# Side-chain substitutions in a minibinder against an ESX-1 secretion-associated protein

The target was an ESX-1 secretion-associated protein from Actinomycetota, or possibly one domain of it. Its binding site was a largely helical surface rich in leucine, alanine and glycine, against which a 72-residue minibinder laid two helices.

Target sequence: MLVHVEPDDLAAAGHRMSGDGPRLRALAQLISGCGVAGRRACPGAPALGQALAALGERGSAAISTLAVATDTLAAGLGDAGRRYGDVEDRLAVMGRRVIG

Starting binder: MSEEEEEFKKSNLSEESRKQLKKNLEVLEFVKGKLEELAKIAKESGNEESYKETVYAINFTDEMIDIIKRAL

Here is the predicted structure of the unmutated complex.
């Protein structure tokens, strides 16, 4: 019984798992921001603005719950792969740059 | 179609408000697409709890998209 595992393959797998939590938190911030911005954009339609803010908060909370569950799984798999914020920096850059 | 939806469209959307809501719509469509990718992964992995949580988040995103589209 022989198992061949490349060190780079383990690091890549851990890197991808550890990246899911930060991605989900970035999405939660985007949806919450859309709710806040929507509320501010509709001063003449307060019901619409309040609905957007409330939905943004609830959507953000739902995604944040998912992020916590993902972090728990990643922590169990990625102890050796949990290094620096390289993934976090890329996600933050991607979020700003994709919005053109 | 409700009177409230017609009233939103009719009474209150400046061009600046419309421009901001269109930007929000683009961001929300991006978020929805990413959540759908995650839901597919969770379903294929047999992770029913993650799948259900992701769909729950998609539903809020969809409601925001729908409300904005009806207001525009």
């Amino acid at each position: 019984m022989l198992v061949h595992v490349e060190p780079d393959d383990l690091a890549a797998a851990g890197h991808r798992m550890s990246g899911d939590g930060p991605r989900l938190r970035a999405l939660a911030q985007l949806i919450s921001g859309c709710g806040v911005a929507g509320r501010r954009a509709c001063p003449g339609a307060p019901a619409l603005g309040q609905a957007l803010a409330a939905l943004g908060e609830r959507g953000s909370a739902a995604i944040s719950t998912l992020a916590v569950a993902t972090d728990t799984l990643a922590a169990g798999l990625g102890d050796a792969g949990r290094r620096y914020g390289d993934v976090e920096d890329r996600l933050a850059v991607m979020g700003r740059r994709v919005i053109g | 179609m409700s009177e409230e939806e017609e009233e939103f469209k009719k009474s209150n959307l400046s061009e600046e408000s419309r421009k901001q809501l269109k930007k929000n719509l683009e961001v929300l469509e991006f978020v929805k697409g990413k959540l759908e990718e995650l839901a597919k992964i969770a379903k294929e992995s047999g992770n029913e709890e993650s799948y259900k949580e992701t769909v729950y988040a998609i539903n809020f995103t969809d409601e925001m998209i729908d409300i904005i589209k009806r207001a525009l």

All structures and binding outcomes here came from computational prediction, not measurement. Each mutant was made from the incumbent, the best design up to that point, and compared with it.

## L38I

Leu38, in the binder's first helix, packed against target Leu24. Replacing it with isoleucine was predicted to weaken binding, and the mutant could not be placed reliably on the target. Isoleucine is equally hydrophobic but branches closer to the backbone, so shape may have mattered. The starting design remained the incumbent.

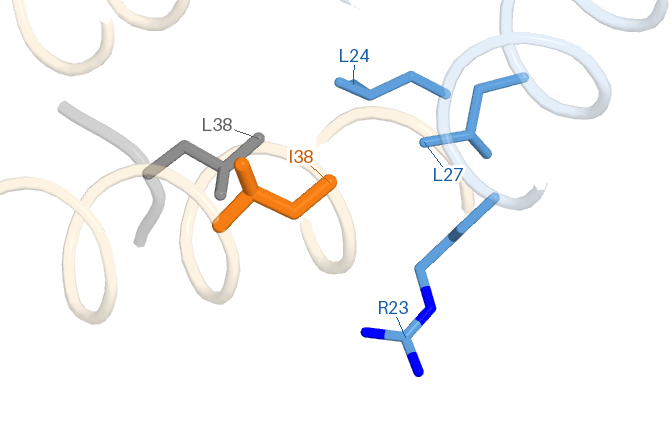
L38I beside target Arg23, Leu24 and Leu27, with the old side chain gray, the new one orange and target residues blue. Throughout, dashed lines are the polar contacts of just the one model drawn; some don't hold up in repeat predictions, and the text doesn't count them.

## N24I and S50V

Binder Asn24, in the first helix, packed on target Cys34 and hydrogen-bonded to its backbone. Ser50, in the second helix, grazed target Leu66. Together, the substitutions were predicted to strengthen binding greatly, and this mutant became the incumbent.

Ile24 lay against target Cys34 and Ala37, while Val50 reached target Ala69 and Leu73. Elsewhere, binder Leu38 gained target Leu66, and binder Val31 lost target Leu27. Matching nonpolar side chains to nonpolar patches probably outweighed the lost hydrogen bond, although neither substitution was tested alone.

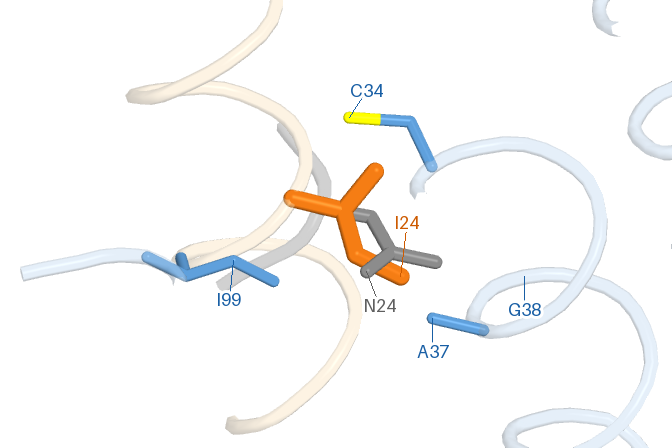
N24I with target Cys34, Ala37, Gly38 and Ile99.

## F8W and V31K

The incumbent's Phe8, in a loop, made no lasting target contact, while its first-helix Val31 packed on target Leu30. The pair was predicted to be very harmful and was discarded. No dependable binding pose emerged. A charge among the target's leucines was a plausible cause, but the tryptophan could also have contributed.

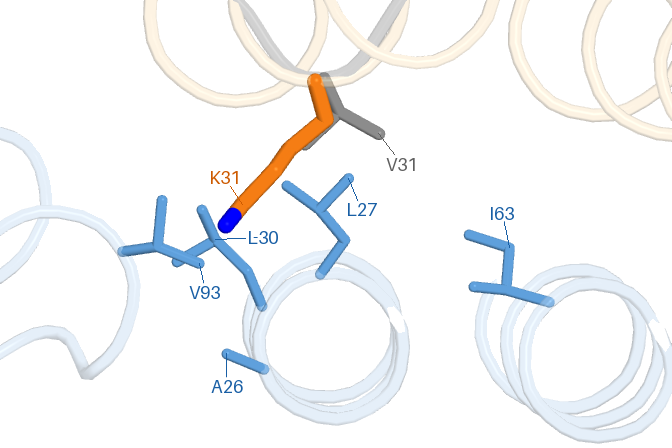
V31K laid onto the earlier design's pose, near target Ala26, Leu27, Leu30, Ile63 and Val93.

## F60V

Phe60, in the binder's second helix, covered target Arg58, Gly59 and Ala62. Valine was predicted to be harmless but no improvement, so the incumbent stayed. Val60 kept target Gly59 and picked up Leu55, suggesting that a small hydrophobic group could stand in for the ring.

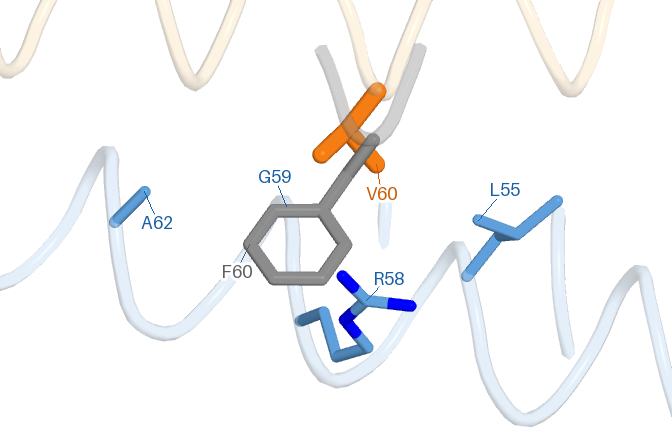
F60V with target Leu55, Arg58, Gly59 and Ala62.

## A57D and F60Y

Binder Ala57, also in the second helix, brushed target Ala62 and Ile63, next to the patch under binder Phe60. These substitutions were predicted to weaken binding sharply and were dropped. The mutant's position on the target was uncertain. Both added polar groups that are costly to bury without partners, and either could have been responsible.

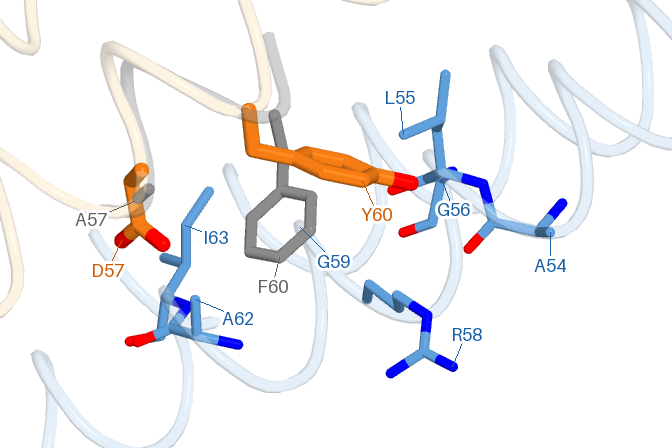
F60Y and A57D laid onto the earlier design's pose, along target Ala54 to Gly59, Ala62 and Ile63.

## L28N

Leu28, in the binder's first helix, rested on target Cys34. Asparagine left predicted binding about the same and was not adopted.

Asn28 only skimmed target Ile31 and Cys34. Binder Val31 gained target Leu27 and Ile31, while binder Met64 lost target Ile31 and Gly56, and binder Ile67 lost target Ala51. The gains may have offset the losses.

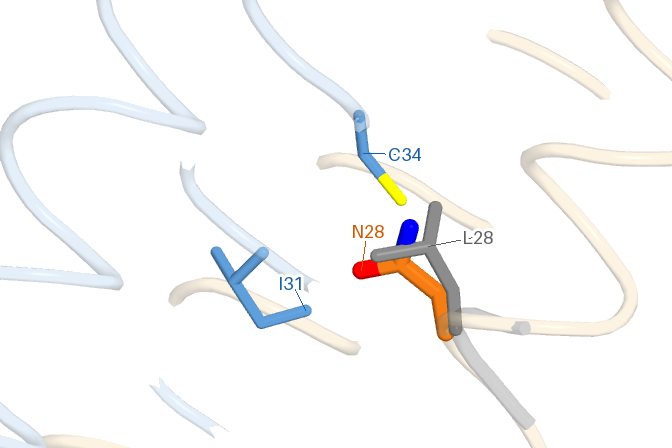
L28N near target Ile31 and Cys34, with the old binder laid onto the new pose.

## L21K and L28Q

Binder Leu21, in the first helix, packed on Cys42 in a target loop, and binder Leu28 on target Cys34. A large weakening of binding was predicted, and the incumbent stood. No credible pose was found. Since position 28 had tolerated another amide, suspicion fell more on Lys21, without the pair proving it.

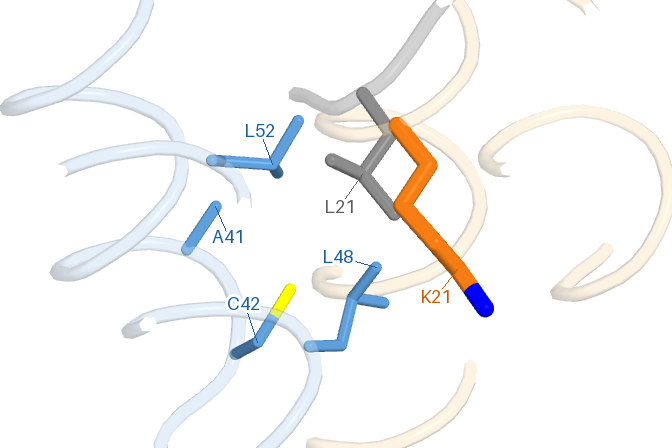
L21K laid onto the earlier design's pose, near target Ala41, Cys42, Leu48 and Leu52.

## Q20E

The binder's first-helix Gln20 leaned on target Ala41. Glutamate was predicted to be harmless, with no gain to carry forward. Glu20 kept the same contact, probably because the two side chains share a hydrocarbon stem and the charged tip could remain in water.

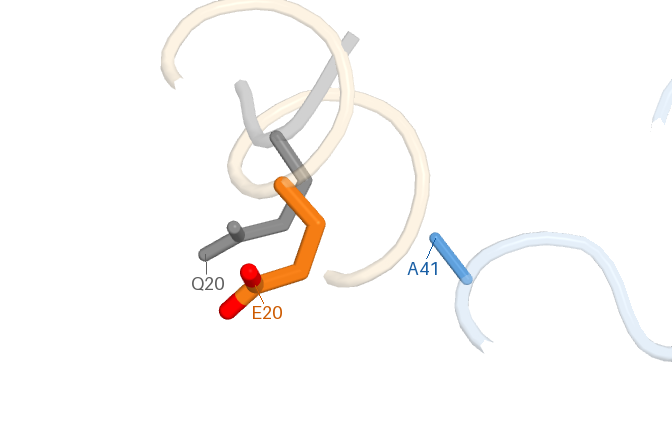
Q20E beside target Ala41.

## V27W

Val27, in the binder's first helix, touched target Leu30, Cys34 and Ile99. Tryptophan was predicted to be severely harmful and was rejected. The complex had no trustworthy arrangement, perhaps because the broad, rigid ring could not fit where valine had sat.

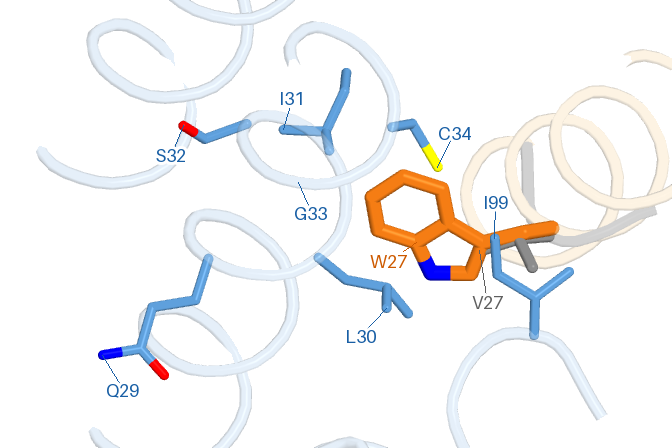
V27W laid onto the earlier design's pose, against target Gln29 to Cys34 and Ile99.

## V50L and F60K

Binder Val50 contacted target Ala69 and Leu73, and binder Phe60 lay over target Arg58, Gly59 and Ala62. This combination was predicted to weaken binding greatly and was not kept. Its pose was unresolved. Lysine may have brought a positive charge too near target Arg58, or leucine may have crowded valine's place.

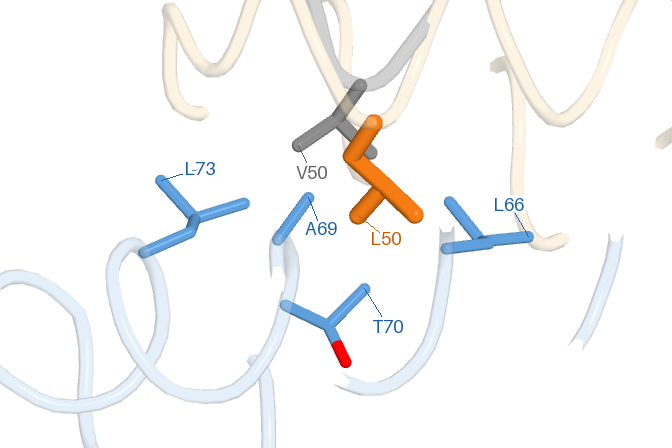
V50L laid onto the earlier design's pose, near target Leu66, Ala69, Thr70 and Leu73.

## K34R and I67E

The binder's first-helix Lys34 packed on target Leu27, and its second-helix Ile67 on target Leu48, Ala51 and Leu52. The pair was predicted to be neither helpful nor harmful, leaving the incumbent in place.

Arg34 retained target Leu27, whereas Glu67 merely grazed target Leu48, Leu52 and Leu55. The contacts did not explain why that loss of packing cost so little.

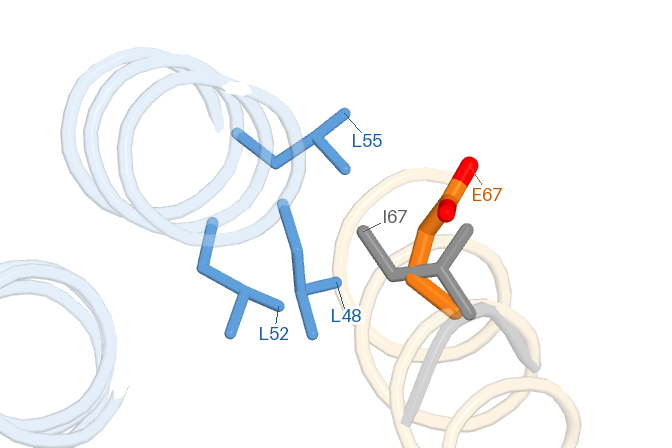
I67E near target Leu48, Leu52 and Leu55, with the old binder laid onto the new pose.

## L21M and V31I

Binder Leu21 sat on target Cys42, and binder Val31 on target Leu30. Although conservative, these substitutions were predicted to weaken binding and were set aside.

Met21 reached target Gly38, Cys42 and Leu52, and the binder's new Ile31 met target Leu30 and Ile31. The contacts offered no explanation, but they illustrated that touching more residues need not improve a design.

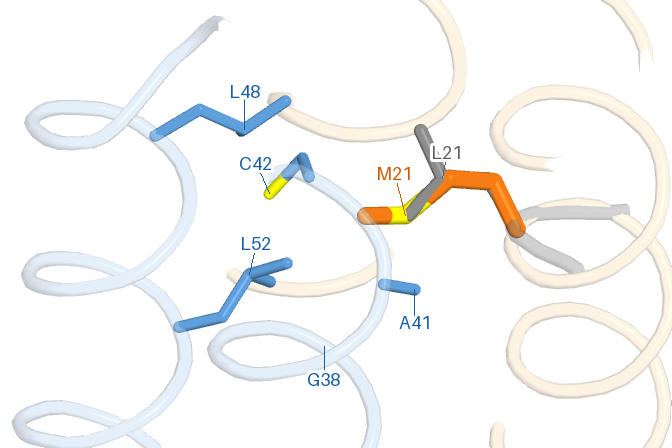
L21M with target Gly38, Ala41, Cys42, Leu48 and Leu52.

## L35T

Leu35, in the binder's first helix, packed on target Ile63. Threonine was predicted to be strongly harmful, so leucine stayed.

Thr35 scarcely reached target Leu27 and Ile63. Binder Met64 lost target Ile31, while binder Val27 gained target Pro7 and Leu10, and binder Val31 gained target Leu27. The shorter, more polar side chain probably left a hydrophobic gap that those contacts could not repay.

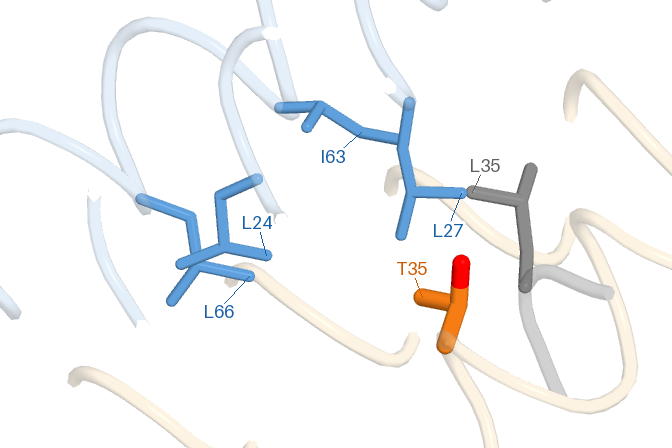
L35T with target Leu24, Leu27, Ile63 and Leu66.

## L21M and A57K

Binder Leu21 contacted target Cys42, and binder Ala57 lightly touched target Ala62 and Ile63. Here binding was predicted to weaken drastically, and the mutant was discarded. It lacked a reliable pose. The earlier Met21 mutant had kept one, which pointed tentatively to lysine's bulk and charge at position 57.

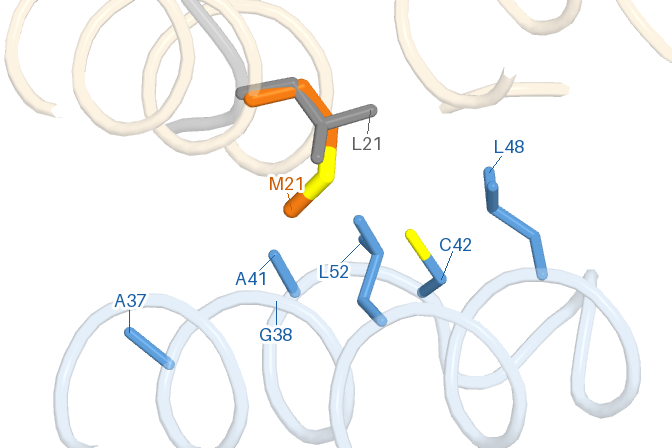
L21M laid onto the earlier design's pose, near target Ala37, Gly38, Ala41, Cys42, Leu48 and Leu52.

## V27K

Binder Val27 packed on target Leu30, Cys34 and Ile99. Lysine was predicted to be harmless, though it did not displace the incumbent. Lys27 held on to target Leu30 and Cys34. Unlike tryptophan, its slender, flexible chain could presumably lie along the surface and point its tip toward water.

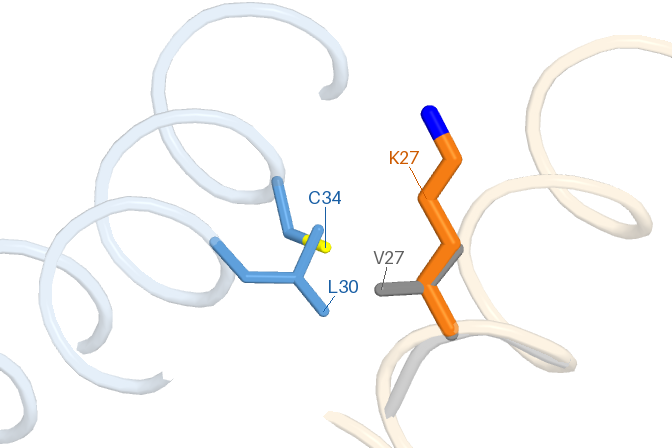
V27K near target Leu30 and Cys34, with the old binder laid onto the new pose.

## N47F

Asn47, in the loop between the binder's helices, touched target Leu73. Phenylalanine was predicted to strengthen binding, and the mutant became the new incumbent, retaining N24I and S50V.

Phe47 spanned target Met17, Leu73 and Leu77, and binder Val31 regained target Leu27. The ring likely covered a hydrophobic patch that the small amide had left mostly unused.

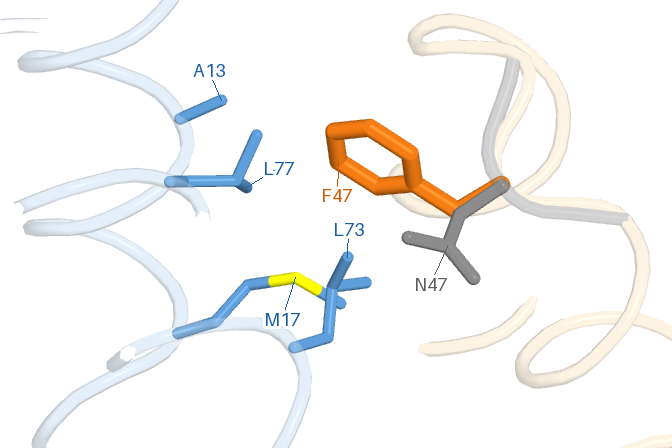
N47F near target Ala13, Met17, Leu73 and Leu77, with the old binder laid onto the new pose.

## E7R and G33A

Neither the binder's loop residue Glu7 nor its first-helix Gly33 had a persistent target contact. Changing both was predicted to leave binding essentially unaltered, and neither substitution was retained. Arg7 and Ala33 also stayed clear of the target, which probably explained the indifference.

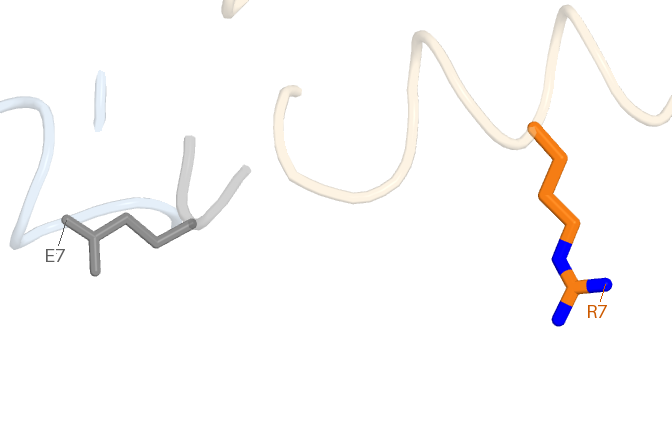
E7R with the old binder laid onto the new pose and no target residue close enough to draw.

## A57I and F60I

In this incumbent, binder Ala57 packed on target Ala62, and binder Phe60 on target Arg58, Gly59 and Ala62. The two isoleucines were predicted to be harmful and were not carried forward.

Ile57 contacted target Ala62, Ile63 and Leu66, and Ile60 met target Leu55, Arg58 and Gly59. Meanwhile, binder Leu35 lost target Ile63, and binder Leu38 and Thr54 both lost target Leu66. Given that valine had been tolerated at position 60, the likelier reading was that Ile57 crowded out its neighbors.

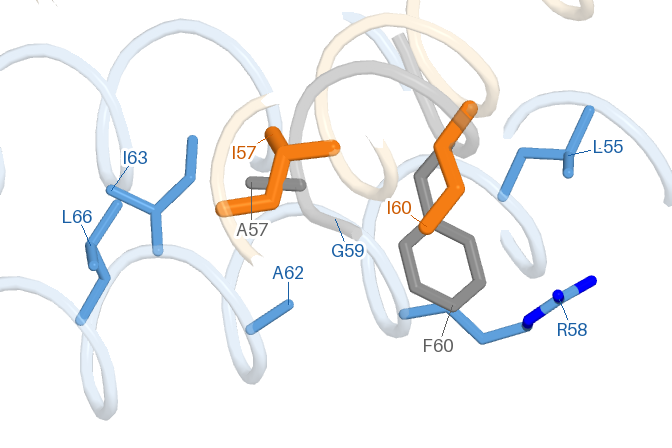
F60I and A57I with target Leu55, Arg58, Gly59, Ala62, Ile63 and Leu66.

## The overall best design

The best design carried N24I, N47F and S50V. It was predicted to bind far more strongly than the start, with a confidently modelled interface.

Final binder: MSEEEEEFKKSNLSEESRKQLKKILEVLEFVKGKLEELAKIAKESGFEEVYKETVYAINFTDEMIDIIKRAL

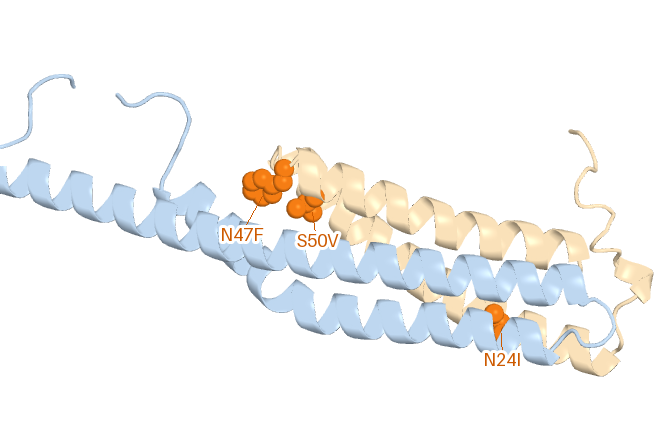
The whole final complex, with the target pale blue, the binder pale orange and side chains differing from the start as orange spheres.

## What this target wanted from a binder

The predictions favored well-fitted hydrophobic side chains along both helices and the loop between them. Binder Phe47 covered target Met17, Leu73 and Leu77. Binder Ile24, on target Cys34 and Ala37, and Val50, finally on target Thr70, were favored as a pair. Leucine was preferred at binder position 35, against target Ile63, and at 38, against target Leu24 and Leu66. Binder Met64 also packed broadly, between target Ile31 and Leu55, but was never varied.

On the less direct evidence of paired substitutions, the predictions favored keeping the binder's Leu21, Val31 and small Ala57. Position 60 accepted phenylalanine or valine, and positions 20, 27, 28, 34 and 67 tolerated particular polar or charged residues. The choices to avoid were a bulky ring at 27, threonine at 35, isoleucine at 38 and, more tentatively, charge at 21, 31, 57 or 60 and added bulk at 57.